Minibinder design against a Saprospira grandis DUF7793 protein

An arginine stood out on the rim of an otherwise largely hydrophobic site on the target, the DUF7793 domain-containing protein of Saprospira grandis (the sequence may be one domain of it). Every structure and binding outcome here was computed, and none was measured.

Target sequence: MLGNKYYFFLFKKMYISGKNINPQIIMMTEELIRLKSIGPIDYYLRPDKIIYAKFDASKKSLTVKDIDESLLLLEEQAKIQGQALLVLVNLHQMPSLPIEVRKHLRSKEVSQFHENSKATALVISNSLSRLLGNLLLTLVTGQVIKLFATEEKAIDWLKQL

Starting binder, 63 residues: DDEYTIDDLLGLSPPEKEEVKERFEKLLDLALFFFAGKDGNEEIYRAARRELDRILFGSDDDD

In silico complex, binder last:
């Protein structure tokens, strides 16, 4: 059994590097590992390496800075994993989107950061949004994006890729 | 089961279709957050809106 000095040394190294790494990542647990909260979004790393983004609309409105910080977090995760990411997004609580945020999401700046995504599953309770999303987003983008009623079905789909 | 079909969309009133369009445009912006658009998110957004207008209102190619 390794002594307390070994765990303390590793924890210090991660903290000094300035990365917001949850200490539980070192232990390689079966649980969700909290990566960071950015505005209304909580980011987790799942044991299967899927990135889980959960929106909480009761917190804060989404800002341009939140988008830019999120894109940097996702870029860093793709580098750590050595591959483009599988992403699960929980949208049961849709955030408020000010017009400047919506314009930024459509910008070249955001587009340039998205090369880090392999596939994205969106979980949303509204069945009409799912119908339209699945019809339009996959047809128009050529990207692998699908919408699901439940996280369980979304994860199953992501794992088949 | 509460799944919608294309026929259900065609039966909506004009105000209901406008509500659907607005809700989808917000969803589209959020979806653009999480995937790569090589040609730019604006082009993808406009293409998706054009198809949505075609489904809900018949055609948007007259403009």
């Amino acid at each position: 059994m390794l002594g307390n000095k070994y765990y303390f040394f590793l924890f210090k190294k991660m903290y000094i590097s300035g990365k917001n790494i949850n200490p539980q990542i070192i232990m390689m647990t079966e649980e969700l590992i909290r990566l960071k909260s950015i505005g209304p979004i909580d980011y987790y790393l799942r044991p299967d390496k899927i990135i889980y983004a959960k929106f909480d609309a009761s917190k804060k409105s989404l800002t341009v800075k939140d988008i830019d910080e999120s894109l940097l977090l996702l870029e860093e995760q793709a580098k750590i994993q050595g591959q483009a990411l599988l992403v699960l997004v929980n949208l049961h609580q849709m955030p408020s989107l000010p017009i400047e945020v919506r314009k930024h999401l459509r910008s070249k700046e955001v587009s340039q950061f998205h090369e880090n995504s392999k596939a994205t599953a969106l979980v949303i309770s509204n069945s009409l949004s799912r119908l339209l999303g699945n019809l339009l987003l996959t047809l128009v983008t050529g990207q692998v994006i699908k919408l699901f009623a439940t996280e369980e079905k979304a994860i199953d789909w992501l794992k088949q890729l | 089961d509460d799944e919608y079909t294309i026929d259900d969309l065609l039966g909506l009133s004009p105000p209901e279709k406008e509500e659907v369009k607005e809700r989808f445009e917000k969803l589209l912006d959020l979806a653009l957050f999480f995937f790569a658009g090589k040609d730019g998110n604006e082009e993808i957004y406009r293409a998706a809106r054009r198809e949505l207008d075609r489904i809900l209102f018949g055609s948007d190619d007259d403009d």

That arginine, the target's R106, and the nearby R102 formed salt bridges with binder D29. The binder's second helix laid L30, F33 and F34 into the site, followed by a loop and a third helix that returned past R106. Each trial made substitutions in the template, meaning the best design up to that point.

Trial 1. The predicted outcome for A31V, relative to the template, was a loss. In the second helix, alanine had rested against the target's L137, whereas valine met L136. Binder L27 also lost target L147, and binder F34 lost target A53, but other contacts formed, leaving the cause unclear.

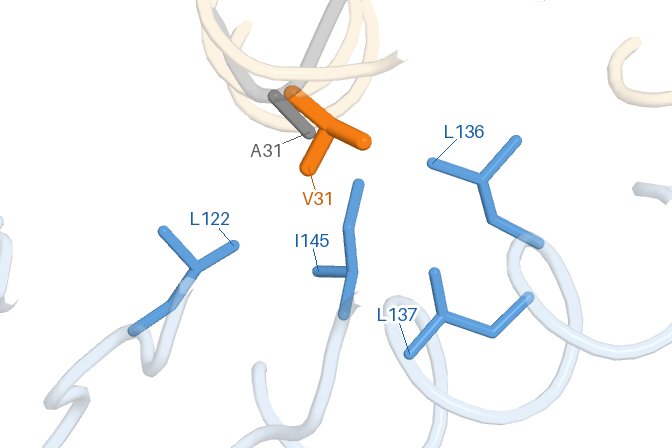
A31V near target L122, L136, L137 and I145, with the old side chain gray, the new one orange and target residues blue. These views use one predicted model apiece and draw its polar contacts as dashes; a bond that most other predictions lack is treated as absent in the text.

Trial 2. The D29S, L30N, E42M variant was predicted to be a much weaker binder than the template, and could not be placed reliably. It gave up D29's salt bridges and put a polar amide where L30 had met the target's F55, M94, P95 and L97. E42 had hydrogen-bonded to target R106 through the backbone. No single substitution could be blamed.

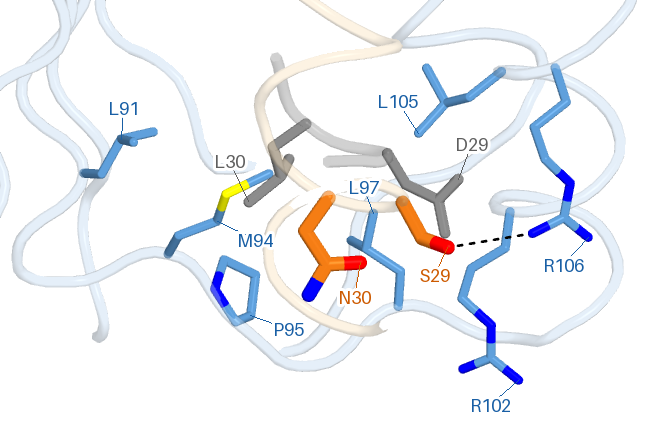
L30N and D29S with target M94, P95, L97, R102 and R106.

Trial 3. Upon T5M, the complex was predicted to form about as readily. Threonine and methionine alike only grazed the target's L131 from the binder's N-terminal loop, so the longer side chain apparently found little to bury.

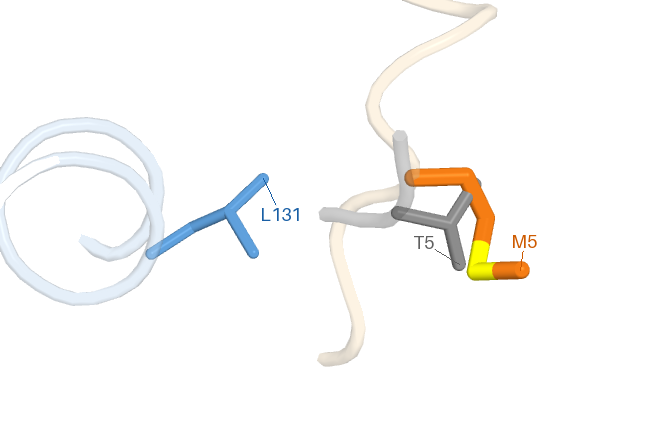
T5M beside target L131.

Trial 4. For L30P, the computed outcome was a large loss, with no dependable binding arrangement. Proline could not reach as far as leucine toward the target's F55, M94, P95 and L97, and it lacked the backbone NH that a helix needs. Either defect could have been responsible.

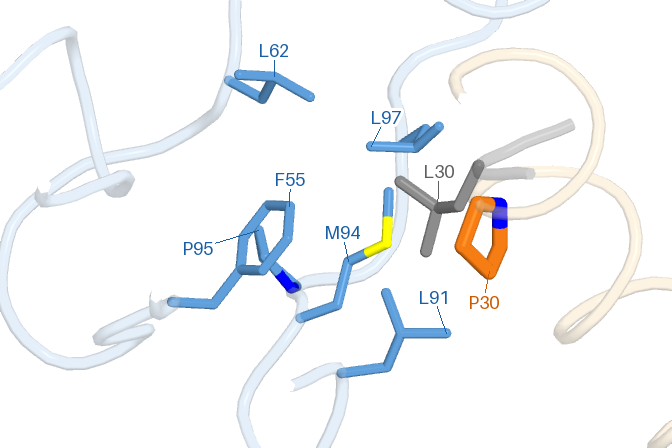
L30P with target F55, M94, P95 and L97.

Trial 5. The F33Q, I44M, L52V variant was modelled as a far weaker binder, and its position on the target was uncertain. F33 had sat among the target's I41, I67, S70, L71 and L105, mostly poor partners for glutamine. In the third helix, I44 had met target T141, and L52 target L132 and L136. Their separate effects were unresolved.

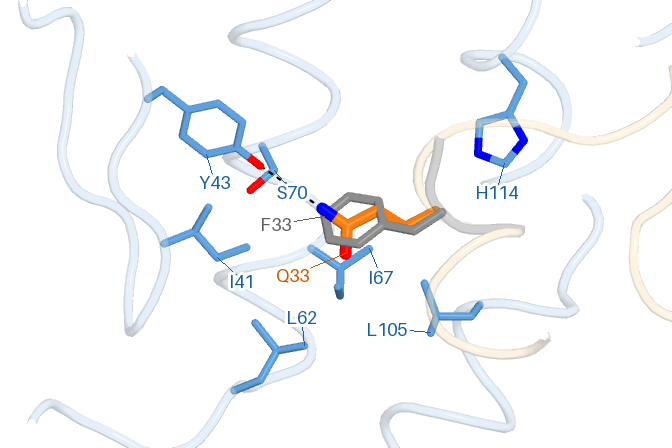
F33Q with target I41, I67, S70 and L105.

Trial 6. Upon K21R, D29L and G37S, the complex was predicted to form far more readily, and this variant became the template. Leucine traded aspartate's salt bridges for nonpolar contact with the target's L97, R102, L105 and R106, plausibly using the hydrocarbon stems of the arginines. Position 21 had no steady contact before or after, and loop position 37 went from brushing target H114 to brushing S111. D29L was the likeliest contributor, but it was not tested alone.

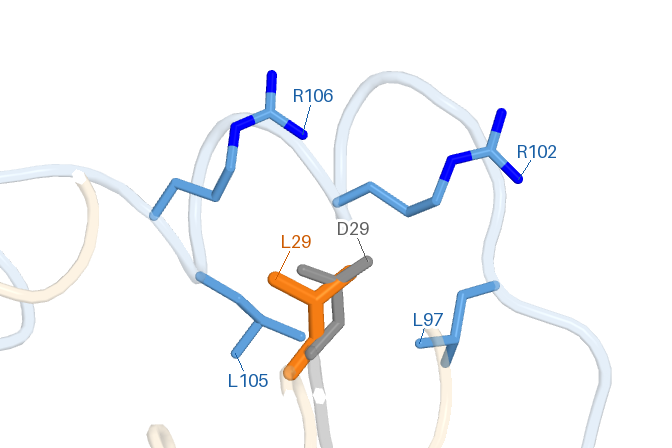
D29L with target L97, R102, L105 and R106.

Trial 7. On the new template, the predicted outcome for A31V was a wash. Alanine had only skimmed the target's L122, L137 and I145, while valine settled against I145. The firmer contact brought no evident benefit, and the contacts did not explain the difference from trial 1.

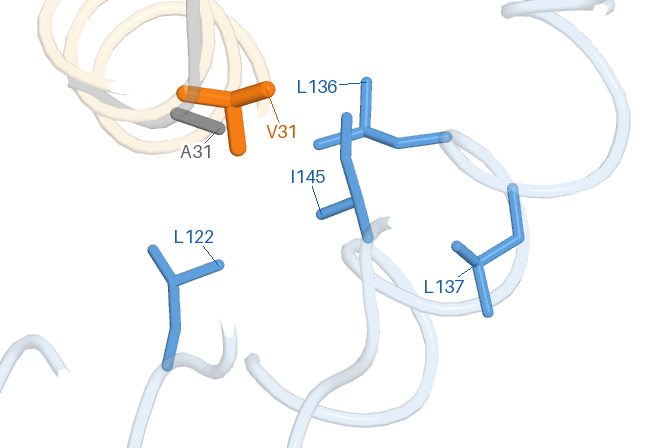
A31V with target L122, L136, L137 and I145.

Trial 8. The F24L, N41H, E42Q variant was predicted to bind more weakly than the template. Leucine at 24 kept the target's L132 but exchanged L136 for S129. Histidine at 41 preserved the hydrogen bond to the backbone of target L105 and added V110. Glutamine at 42 replaced a salt bridge to target R106 with a neutral hydrogen bond. The lost ring or the lost charge may have mattered, though neither was isolated.

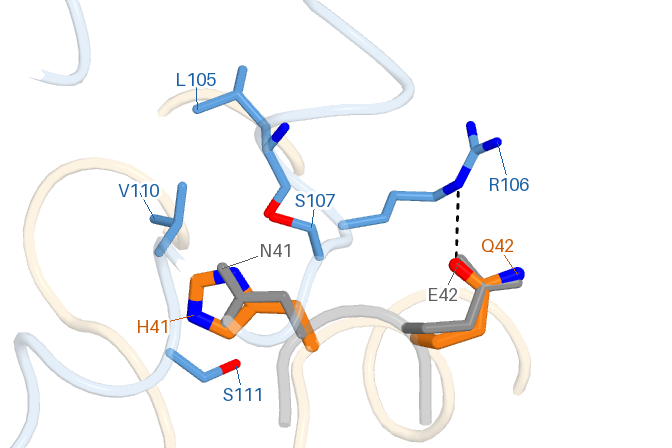
N41H and E42Q with target L105, R106, V110 and S111.

Trial 9. Upon K26R, the modelled complex formed about as readily. Lysine had lain along the target's M94 and L97. Arginine kept L97 and hydrogen-bonded to the M94 backbone, suggesting that either long basic side chain suited this loop of the target.

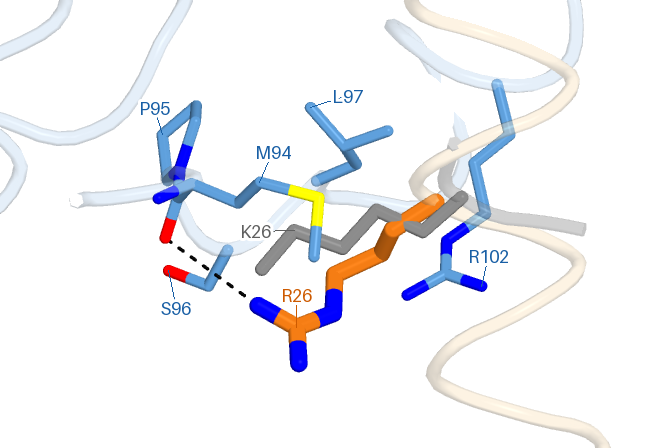
K26R with target M94, P95 and L97.

Trial 10. The predicted outcome for F33E was a large loss, and no reliable complex emerged. This substitution alone removed the ring from the pocket around the target's I41, I67, L71 and L105. Burying a carboxylate there would probably be costly, consistent with the glutamine variant in trial 5.

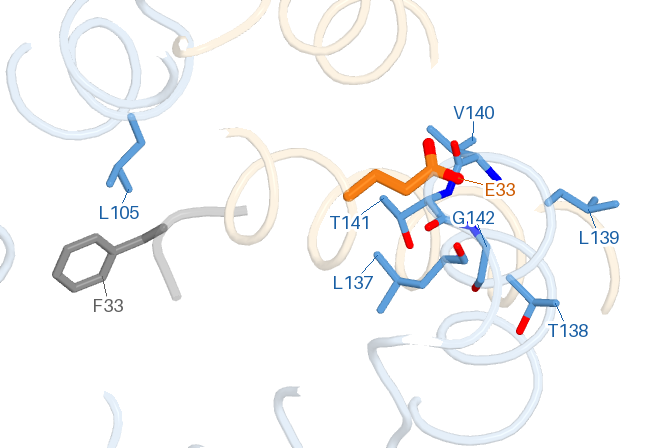
F33E laid onto the template's pose, with target L105, L137, V140 and T141.

Trial 11. The I55Y variant was essentially no different from the template in predicted binding. Isoleucine in the third helix had scarcely reached the target's L136, while tyrosine lay against both L135 and L136. Binder L9 lost target L132, perhaps offsetting the added contact.

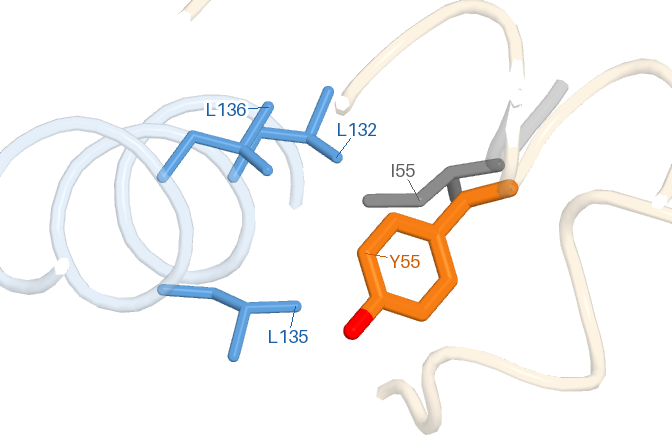
I55Y with target L132, L135 and L136.

Trial 12. Upon A47V, the complex was predicted to form far less readily, with no trustworthy placement. Alanine had made only glancing contact with the target's V140, which did not explain so large an effect. A branched side chain may have crowded the interface or disturbed the third helix.

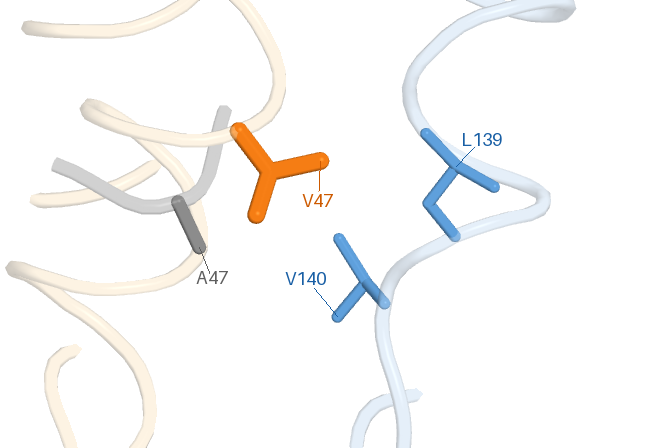
A47V with target L139 and V140.

Trial 13. For L9Y, V20W and L30P together, the computed outcome was a large loss. The binder shifted, and proline kept the target's L97 and met R102 but lost F55 and M94. Tyrosine at 9 retained target L128 without L132, while tryptophan at 20 spread across target N126, L128 and S129, where valine had made little contact. Trial 4 suggested that proline alone could account for the loss.

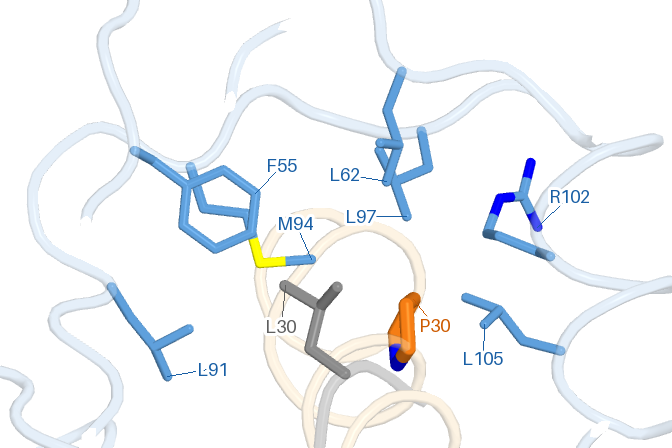
L30P with target F55, M94, L97 and R102.

Trial 14. The F35N variant was predicted to be a stronger binder and became the template. In the loop after the second helix, phenylalanine had leaned on the target's T141 and I145. Asparagine kept I145 and hydrogen-bonded to target T120 and the V144 backbone, while its own backbone bonded to Q143. A small amide probably suited this strand edge because it could satisfy polar groups that a ring could not.

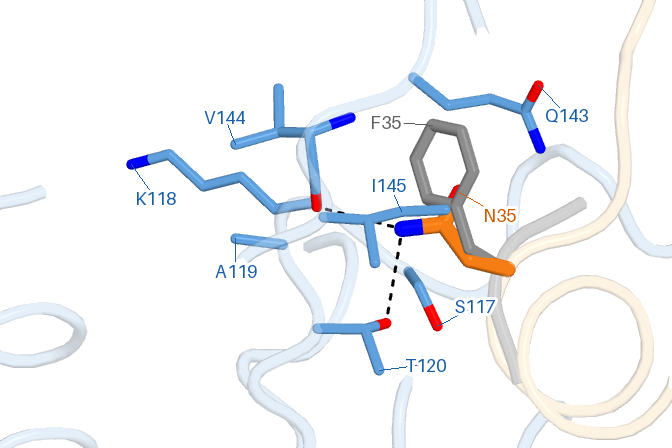
F35N with target T120, Q143, V144 and I145.

Trial 15. Upon L27F, K38E and E42R, the modelled complex formed far less readily. Phenylalanine at 27 kept the target's I124 and added M94, while glutamate at 38 lost lysine's contact with target H114. Arginine at 42 turned the salt bridge with target R106 into a close pairing of positive charges. Repulsion was a plausible cause, although the other substitutions may have contributed.

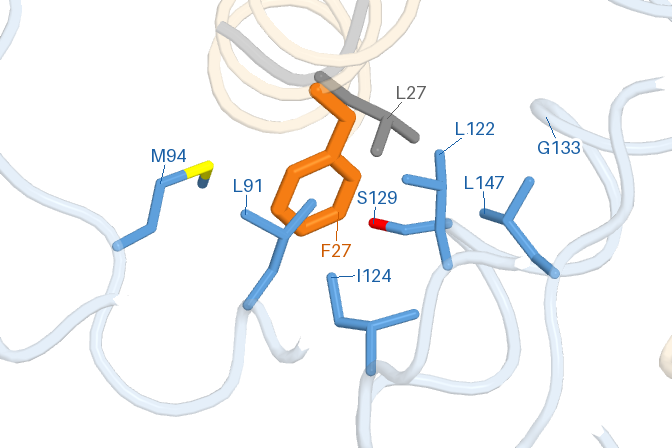
L27F with target M94, L122, I124 and L147.

Trial 16. The predicted outcome for F34Y was a large loss, leaving no well-defined complex. Phenylalanine had nestled among the target's Y43, A53, F55, L74 and V89. Tyrosine added only a hydroxyl, so this pocket likely lacked the room or the hydrogen-bond partner for one.

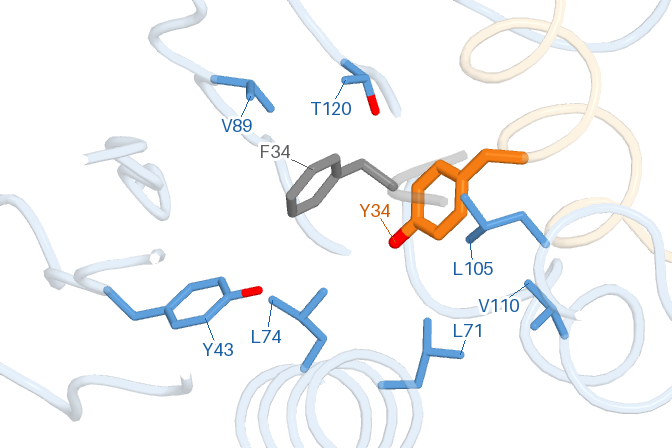
F34Y laid onto the template's pose, with target Y43, L71, L74 and V89.

Trial 17. The K38P variant was expected to bind about as well as the template. Proline kept lysine's contact with the target's H114, so positive charge seemed dispensable here. The loop evidently accepted a residue that helical position 30 had not.

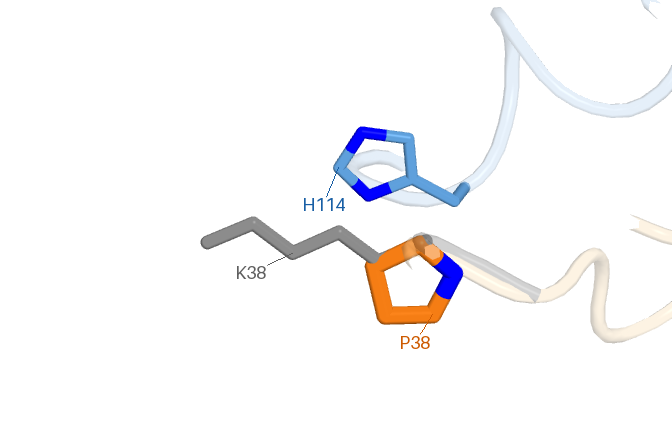
K38P beside target H114.

Trial 18. Upon D2K, the complex was predicted to form about as readily. Aspartate had only grazed the target's S127 and R130, and lysine made no lasting contact. This end of the binder was probably too loosely engaged for its charge to matter.

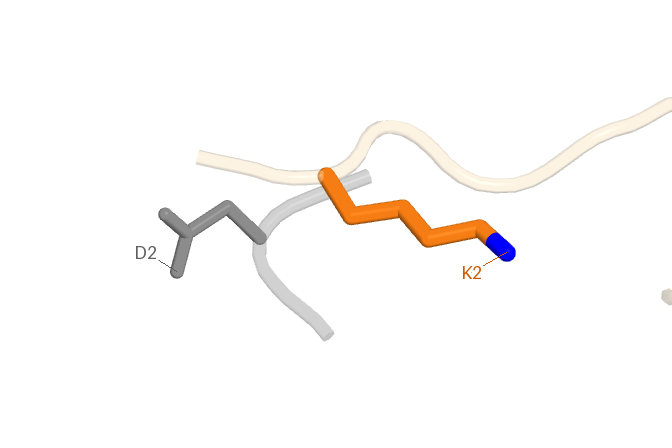
D2K, with no target residue close enough to be drawn.

Trial 19. With N35 in the template, the computed outcome for A31V was a wash. Alanine's faint contacts with the target's L122, L136 and I145 gave way to a firmer one with L136, while binder I6 lost target L135. Valine thus brought no predicted gain in any background tested.

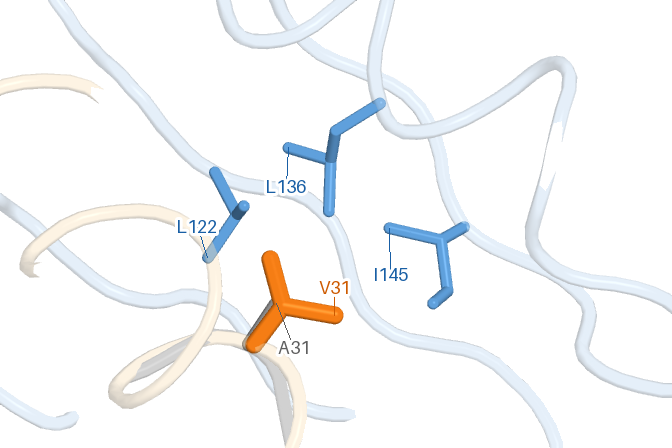
A31V with target L122, L136 and I145.

The best design overall came from trial 14 and carried K21R, D29L, F35N and G37S. It was predicted to bind far better than the starting design, with a confidently modelled interface.

Final binder: DDEYTIDDLLGLSPPEKEEVRERFEKLLLLALFFNASKDGNEEIYRAARRELDRILFGSDDDD

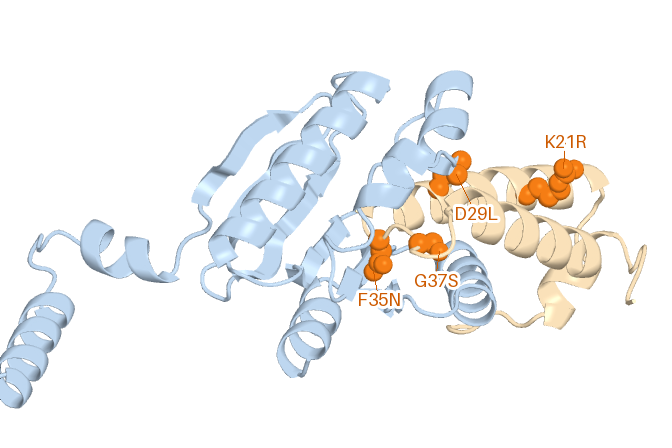
The whole final complex, with the target pale blue, the binder pale orange and the side chains that differ from the start as orange spheres.

The predictions favored a hydrophobic core on the binder's second helix: L30 against the target's F55, M94 and L97, F33 among target I41, I67, L71 and L105, and F34 among target Y43, A53, F55, L74 and V89. Around that core, they favored a small hydrogen-bonding amide at binder position 35, facing target T120 and the Q143–I145 stretch. Leucine at 29 and glutamate at 42 also appeared to suit target R106, one along its stem and the other at its charge, though the evidence for both came from combined substitutions.

The predictions disfavored proline at binder position 30, glutamate and probably other polar residues at 33, an added hydroxyl at 34, valine in place of alanine at 47 and, less certainly, a positive charge at 42. Valine at 31 offered no predicted advantage, and the single substitutions at 2, 5, 26, 38 and 55 made little computed difference.